Student: One aspartate catches my eye on this target, the sigma-70 factor from Micrococcales that helps RNA polymerase find promoters. It sits on an acidic stretch of helix, and two arginines of the starting minibinder reach for it. Here are the two chains.
Target: MGMTFKSAAADAEFTRFVQQAAPSLLRTAWLLCGDEGRAEDLVQDALGKVYLKWGSVRAGRPAAYARRAIVNANTDRQRRRLPEILSSTAPDHSAETPSGLETIHSREVLLAALKKLPNRERQVVVLRYYVDLPEREVAEMLNVSLGSVKSSASRGLATLRASMSEKELRP
Starting binder: MSEEERRGARARRMLRRWKRRFMRKLARMLREGVDREEVKEYARRQLRFLPLQFRGMYGEEGEKAARELVRRFESL

The predicted pose of the binder on its target:
Amino acid sequence: MGMTFKSAAADAEFTRFVQQAAPSLLRTAWLLCGDEGRAEDLVQDALGKVYLKWGSVRAGRPAAYARRAIVNANTDRQRRRLPEILSSTAPDHSAETPSGLETIHSREVLLAALKKLPNRERQVVVLRYYVDLPEREVAEMLNVSLGSVKSSASRGLATLRASMSEKELRP
Amino acid sequence: MSEEERRGARARRMLRRWKRRFMRKLARMLREGVDREEVKEYARRQLRFLPLQFRGMYGEEGEKAARELVRRFESL
Repeated sequence: MGMTFKSAAADAEFTRFVQQAAPSLLRTAWLLCGDEGRAEDLVQDALGKVYLKWGSVRAGRPAAYARRAIVNANTDRQRRRLPEILSSTAPDHSAETPSGLETIHSREVLLAALKKLPNRERQVVVLRYYVDLPEREVAEMLNVSLGSVKSSASRGLATLRASMSEKELRP
Repeated sequence: MSEEERRGARARRMLRRWKRRFMRKLARMLREGVDREEVKEYARRQLRFLPLQFRGMYGEEGEKAARELVRRFESL
């Protein structure tokens, strides 16, 4: 018949999925949009969509579904660029920042370089090399040809190499 | 400030952001002509799962904050 999301077991399963998937989803959103608060907004909204379809999505690839929702939502936001969606809160990163200065510097340099890429090149570079998805999966997710993925990756990496050291570029 | 206090403060900050987006989404649905009962059902489903989502992202303090917000909506 139908699956229900109201059972305690189903609720626990969804919560575990969020706990397990959130770090990767947040990193993806962060690399795509460059703002920690906006990345969390994107992930929260994507998880809301996953939840609405949990019965059908849970047996397949719910993290992939959420990632597609993040990419789509980020593309829509960049096209419209609504002021009330933009984060106005100062980041809290300065307090309990992990590791040394090199780690912080590398992330900032990477984000600055990604912001210079056209949206398509940024999406492809992030999904191919920082999420580590196969070219065909990226093409399907972005609804573009495999050739477009290849050319966007080539151009995006060339731009990053021109502005970043080999160490900073590695994921 | 303790780690629990920092996590709770973060969760409450992000919850306020979520509430603003949620309210804007509901208003947009109504403006676009979505049936009022469909809007209410969307809202009910999102509020049903908000504590689960926030627990997954922010831990017990996130769940607590989200449940407080849900209770306020249910009292309306």
Which aspartate is it, and what surrounds it?

Tutor: It is the target's D41. The binder's R17 and R21, both on its helix 1, form salt bridges with it. Nearby on the target are E36, E40 and D45, also acidic. The binder's helix 2 lies over a greasier patch, including the target's F14, L47, Y51 and L52. Keep in mind that the structures and the outcomes are both computed; nobody has measured this binding.

Student: Trial 1 is R45Q, on helix 2. How does it fare?

Tutor: It is expected to be a stronger binder than the starting design, so it becomes the parent. R45 packs on the target's L52 and hydrogen-bonds to that residue's backbone. Q45 keeps the packing but loses the hydrogen bond. The contacts alone don't explain the gain; perhaps an uncharged side chain simply suits a leucine neighbour better.

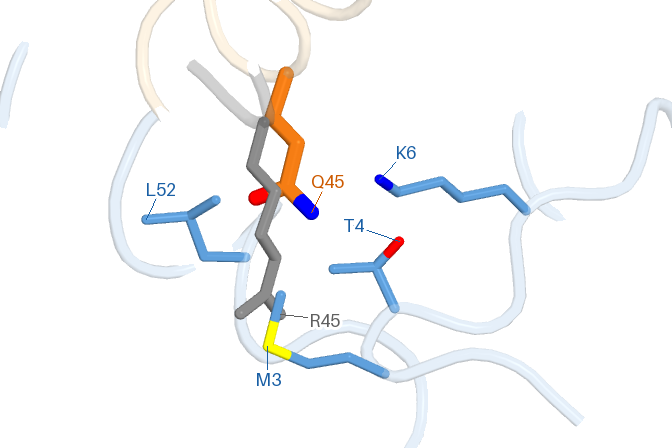
Close-up of R45Q, with the old side chain gray, the new one orange and the target's M3, T4, K6 and L52 blue. These views use one predicted model apiece and draw its polar contacts as dashes; some don't hold up in repeat predictions, and the text doesn't count them.

Student: Trial 2 pairs W18Y on helix 1 with G56L on helix 2. What happens?

Tutor: By the model, this pair is much less likely to bind, and the parent stays. Before, W18 packs on the target's Q44, while G56 only grazes T15, V18 and Q19. The variant has no reliably predicted pose, so there are no new contacts to reason from, and the two replacements can't be told apart.

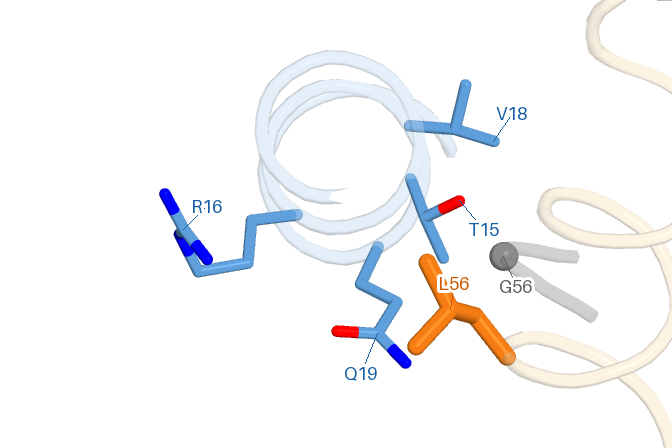
Close-up of G56L, with the variant laid onto the earlier design's pose, near the target's T15, R16, V18 and Q19.

Student: Trial 3 is R21L, at one of the arginines facing D41. Does it matter?

Tutor: Yes, predicted binding is weaker, and the parent stays. R21 bridges the target's D41 and D45 and hydrogen-bonds to Q44; L21 holds no lasting contact. The binder's Q53 also loses its hydrogen bond to the backbone of Q44. The likely reason is charge: leucine can't answer two aspartates.

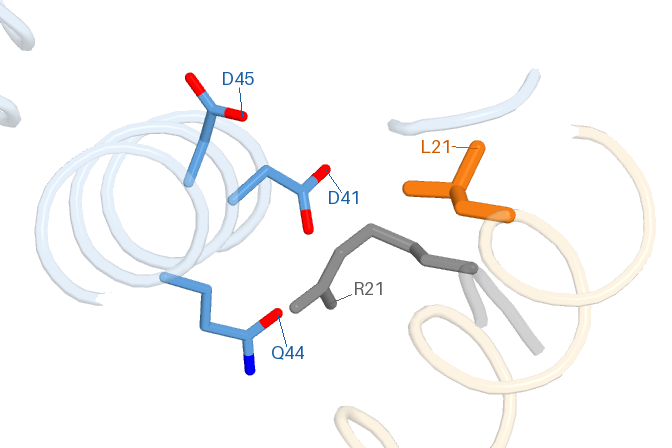
Close-up of R21L beside the target's D41, Q44 and D45.

Student: Trial 4 changes both helix 1 arginines, as R17M/R21H. And the result?

Tutor: It underperforms the parent in silico by a wide margin and is dropped. R17 had packed on the target's G37 and bridged D41; M17 only packs on D41. H21 keeps one hydrogen bond to D41 but loses the bridges to D41 and D45. Weaker charge pairing probably hurts, though the trial can't divide the blame.

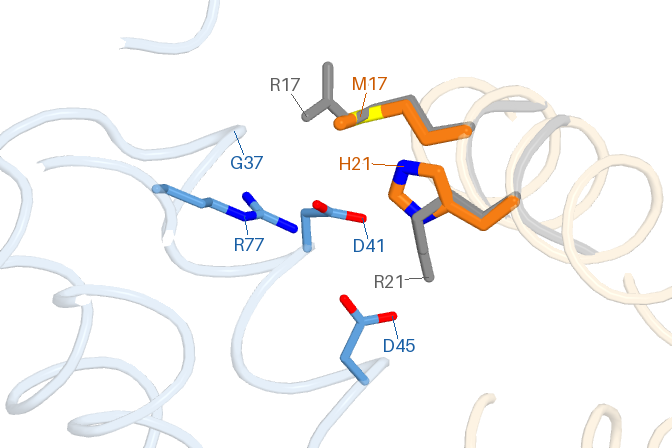
Close-up of R17M/R21H, with the old binder laid onto the new pose, near the target's G37, D41, D45 and R77.

Student: Trial 5 is R17Y/Q53A, one replacement on each helix. How does that compare?

Tutor: It is superior by the score and becomes the parent. Y17 gives up the bridge to D41 and turns to another part of the target, packing on L82, P83 and I85 and hydrogen-bonding to the backbone of E84. A53 loses Q53's contacts with Q44 and L47, barely meeting F14 and V18 instead. Tyrosine's new packing may compensate for the lost charge pair, but neither replacement can claim the gain.

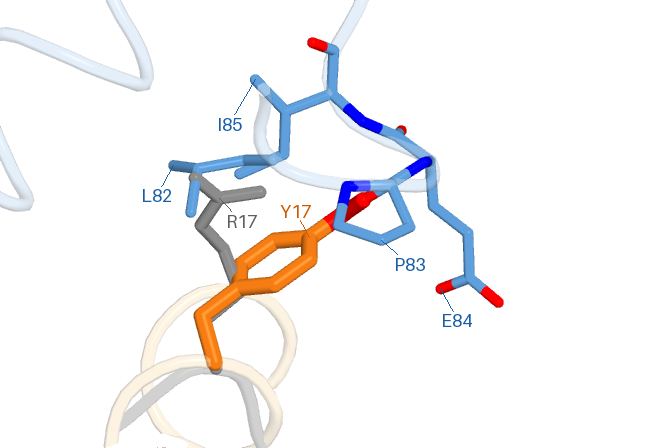
Close-up of R17Y, with the old binder laid onto the new pose, near the target's L82, P83, E84 and I85.

Student: Trial 6 puts arginine back and adds a methionine on helix 2: Y17R/Q46M. Where does that land?

Tutor: This pair outperforms the parent in silico and replaces it; A53 stays. R17 returns to G37 and its bridge with D41, giving up the tyrosine's contacts. Q46 had hardly met the target, whereas M46 packs on G48 and L52. Both changes look chemically sensible, but they came together, so the credit is shared.

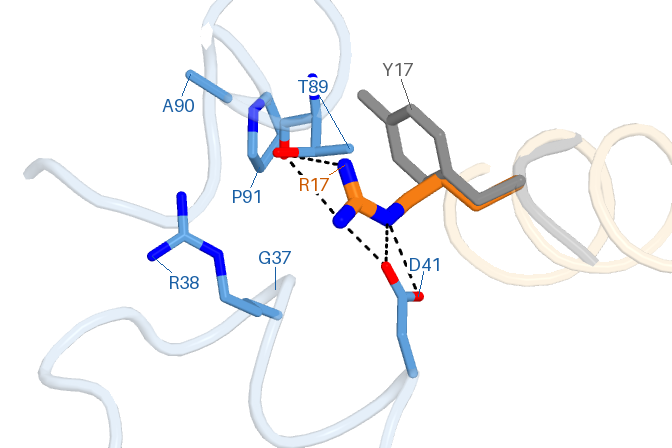
Close-up of Y17R, with the old binder laid onto the new pose, near the target's G37, R38, D41, T89, A90 and P91.

Student: Trial 7 moves along helix 2 with F49M/R55K. Any effect?

Tutor: Hardly any: predicted binding is about level with the parent, which stays. F49 packs on the target's F14, L47, G48 and Y51, and M49 keeps all but L47. K55 packs on T15 just as R55 does. Each swap keeps the general character of the side chain, which may be why little changes.

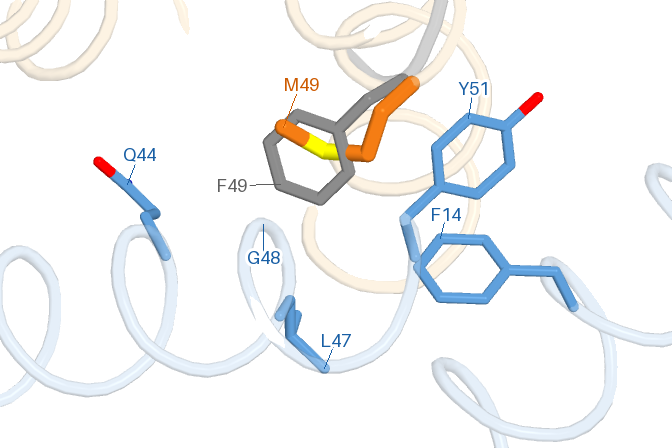
Close-up of F49M near the target's F14, Q44, L47, G48 and Y51.

Student: Trial 8 is R48H/F49A, a neighbouring pair. Does it shift the prediction?

Tutor: No, the model expects it to bind about as well as the parent, which is kept. R48 bridges D11, packs on K6 and Y51 and hydrogen-bonds to Y51. H48 keeps hydrogen bonds to D11 and Y51, and A49 still packs on Y51. Much contact is lost without a clear penalty, and the contacts don't say why.

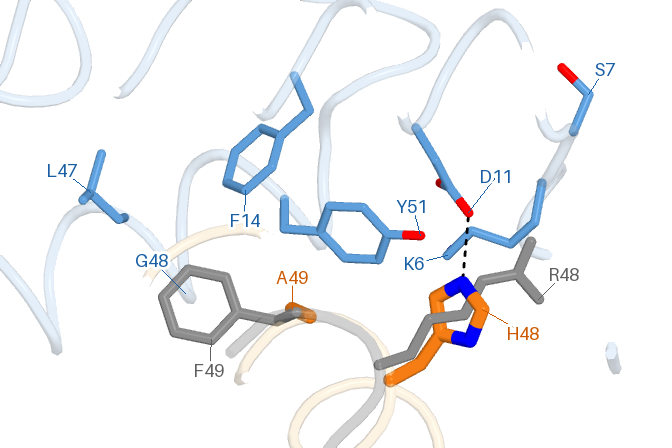
Close-up of R48H/F49A near the target's K6, S7, D11, F14, L47, G48 and Y51.

Student: Trial 9 tests position 48 by itself, with R48K. What then?

Tutor: The two are predicted to be roughly equal, so the parent holds. K48 retains the positive charge but only brushes Y51; the bridge to D11 is gone. That bridge therefore seems to contribute little here.

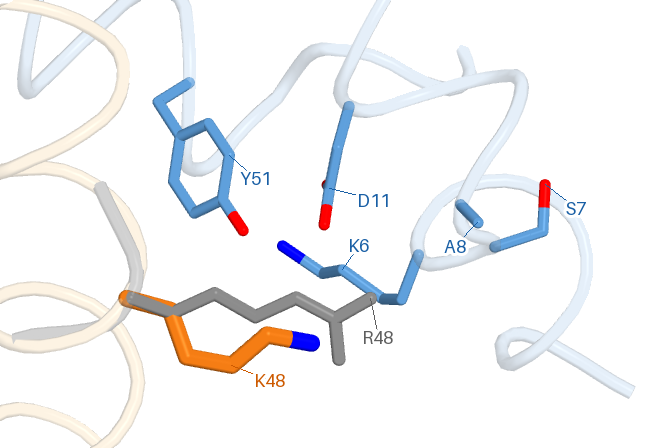
Close-up of R48K near the target's K6, S7, A8, D11 and Y51.

Student: Trial 10 is R21K/A53I: a lysine facing the aspartates and a larger side chain on helix 2. Better or worse?

Tutor: Far inferior by the score, so the parent stays. K21 still bridges D41 and D45, but it loses the hydrogen bond to Q44 and sits near the target's R77, a like charge. I53 gains packing on F14, Q44 and L47, while M46, L52 and R55 each lose a contact. Either replacement could be responsible.

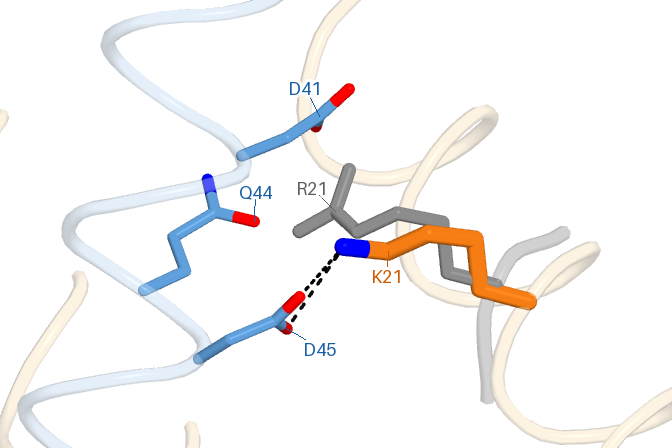
Close-up of R21K near the target's D41, Q44 and D45.

Student: Trial 11 reverses a charge on helix 1 with R16D. Is that felt?

Tutor: Not noticeably; predicted binding is about the same, and the parent stays. Neither R16 nor D16 holds a steady contact with the target, which fits the flat result.

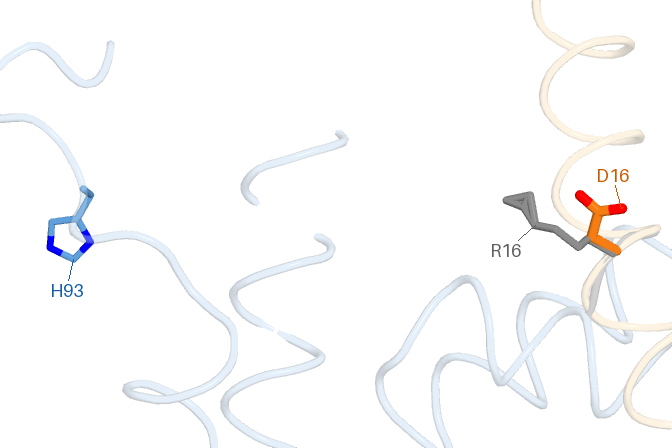
Close-up of R16D near the target's H93.

Student: Trial 12 returns to the neighbouring pair, now as R48N/F49D. How does it do?

Tutor: It is expected to be a much weaker binder, and it is not kept. N48 has no steady contact. D49 still packs on Y51 but lies close to D11, another negative charge. The whole pose shifts, and R17, L52 and R55 lose packing. Because R48K alone costs little, the acid at 49 is the likelier culprit, though N48 was never tried alone.

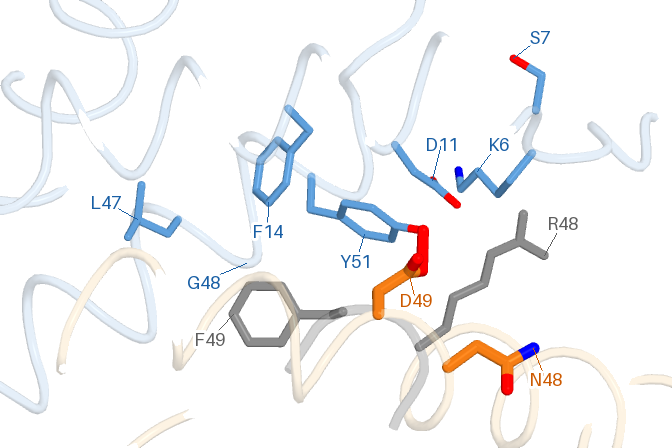
Close-up of R48N/F49D near the target's K6, S7, D11, F14, L47, G48 and Y51.

Student: Trial 13 is Y58L, towards the end of helix 2. Does the tyrosine matter?

Tutor: Apparently not much: the model rates the two about equally, and the parent remains. Y58 hydrogen-bonds to E40 and Q44, and L58 has no steady contact. Meanwhile R17 gains a bridge to E40, which may make up for the loss.

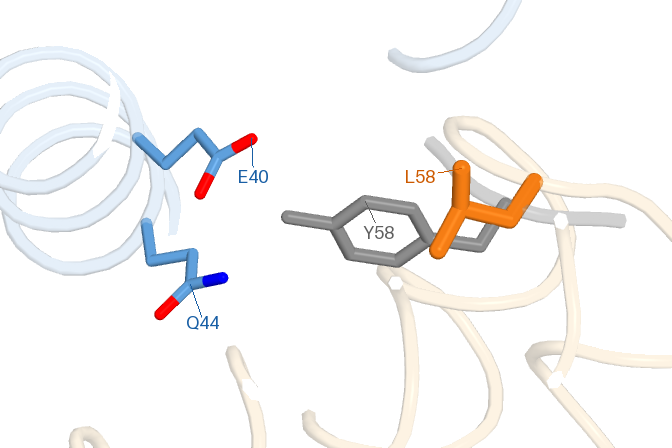
Close-up of Y58L near the target's E40 and Q44.

Student: Trial 14 is M46Q/G56A. It undoes one earlier replacement and adds a methyl group at 56. What comes of it?

Tutor: Predicted binding barely moves, so the parent stays. Q46 trades the methionine's packing for a hydrogen bond to the backbone of G48, and A56 packs on V18 and Q19. One may offset the other, so M46's own value remains unsettled.

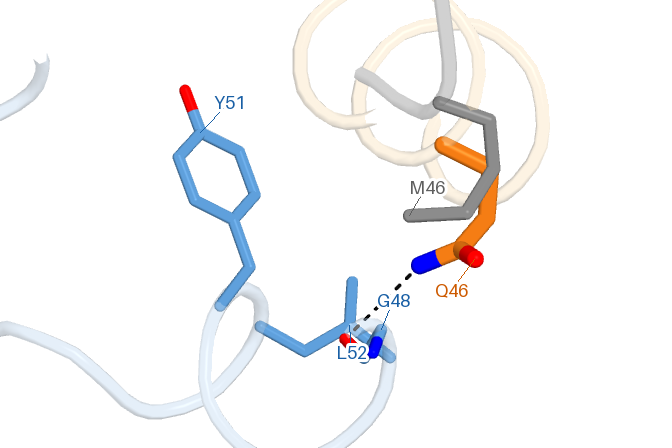
Close-up of M46Q near the target's G48, Y51 and L52.

Student: Trial 15 is R17M/G56L, and both replacements have appeared before in other pairs. How do they do together?

Tutor: They are far less likely to bind than the parent, by the model, and are dropped. M17 packs on D41 but can't bridge it. L56 packs on T15, V18 and Q19, yet R21 loses its hydrogen bond to Q44, and L52 and R55 lose packing. The missing charge at 17 may contribute, but leucine at 56 is equally suspect.

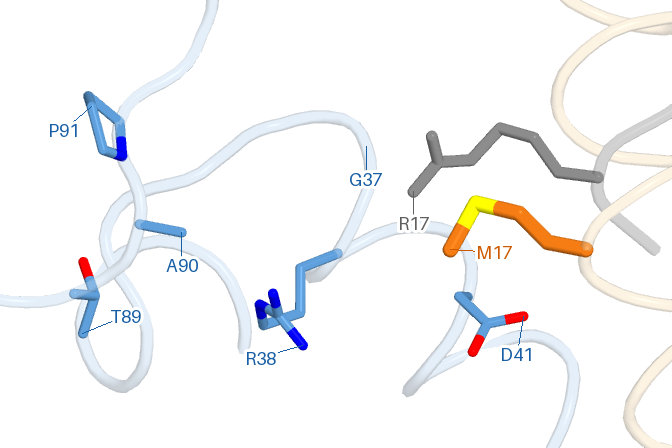
Close-up of R17M near the target's G37, R38, D41, T89, A90 and P91.

Student: Trial 16 is L52M, on helix 2. And this one?

Tutor: It comes out level with the parent in the prediction, and the parent is kept. M52 packs on the same D11, F14 and Y51 as L52. Both side chains are nonpolar and of similar size, which probably explains it.

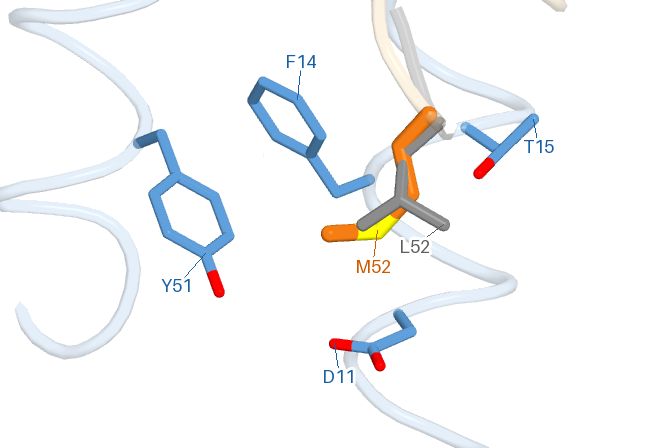
Close-up of L52M near the target's D11, F14, T15 and Y51.

Student: So which design finishes on top?

Tutor: The parent from trial 6, which carries R45Q, Q46M and Q53A. It is predicted to bind far more strongly than the starting design.
Final binder: MSEEERRGARARRMLRRWKRRFMRKLARMLREGVDREEVKEYARQMLRFLPLAFRGMYGEEGEKAARELVRRFESL

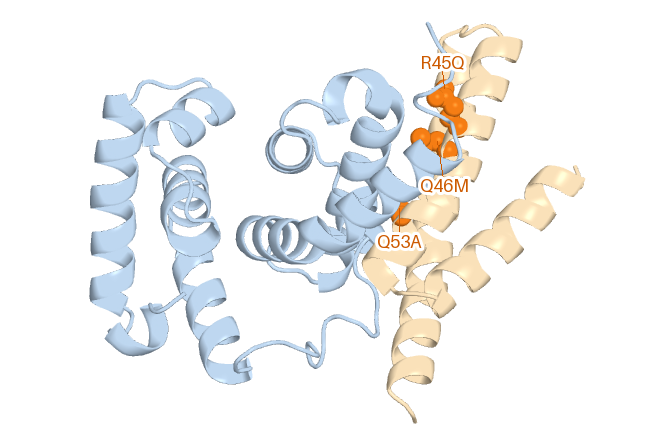
The whole final complex, with the target pale blue, the binder pale orange and the side chains that differ from the start as orange spheres.

Student: What does this target want from a binder, then?

Tutor: Above all, the predictions favor arginine at 21, facing D41, D45 and Q44. Leucine there is worse on its own, and histidine and lysine both appear in much weaker pairs. Arginine also looks good at 17, where methionine twice accompanies a large loss; tyrosine, though, came with a gain, so the charge isn't strictly essential.

On helix 2, the greasy patch favors nonpolar side chains at 49 and 52, with some freedom in size, and an acid at 49 near D11 is best avoided. Glutamine is favored over arginine at 45. Alanine at 53 and methionine at 46 belong to the best design, but neither is proven individually. Keep 56 small: leucine there appears in two much weaker pairs, though never alone. Positions 16, 48 and 58 look more forgiving, at least for the single replacements R16D, R48K and Y58L.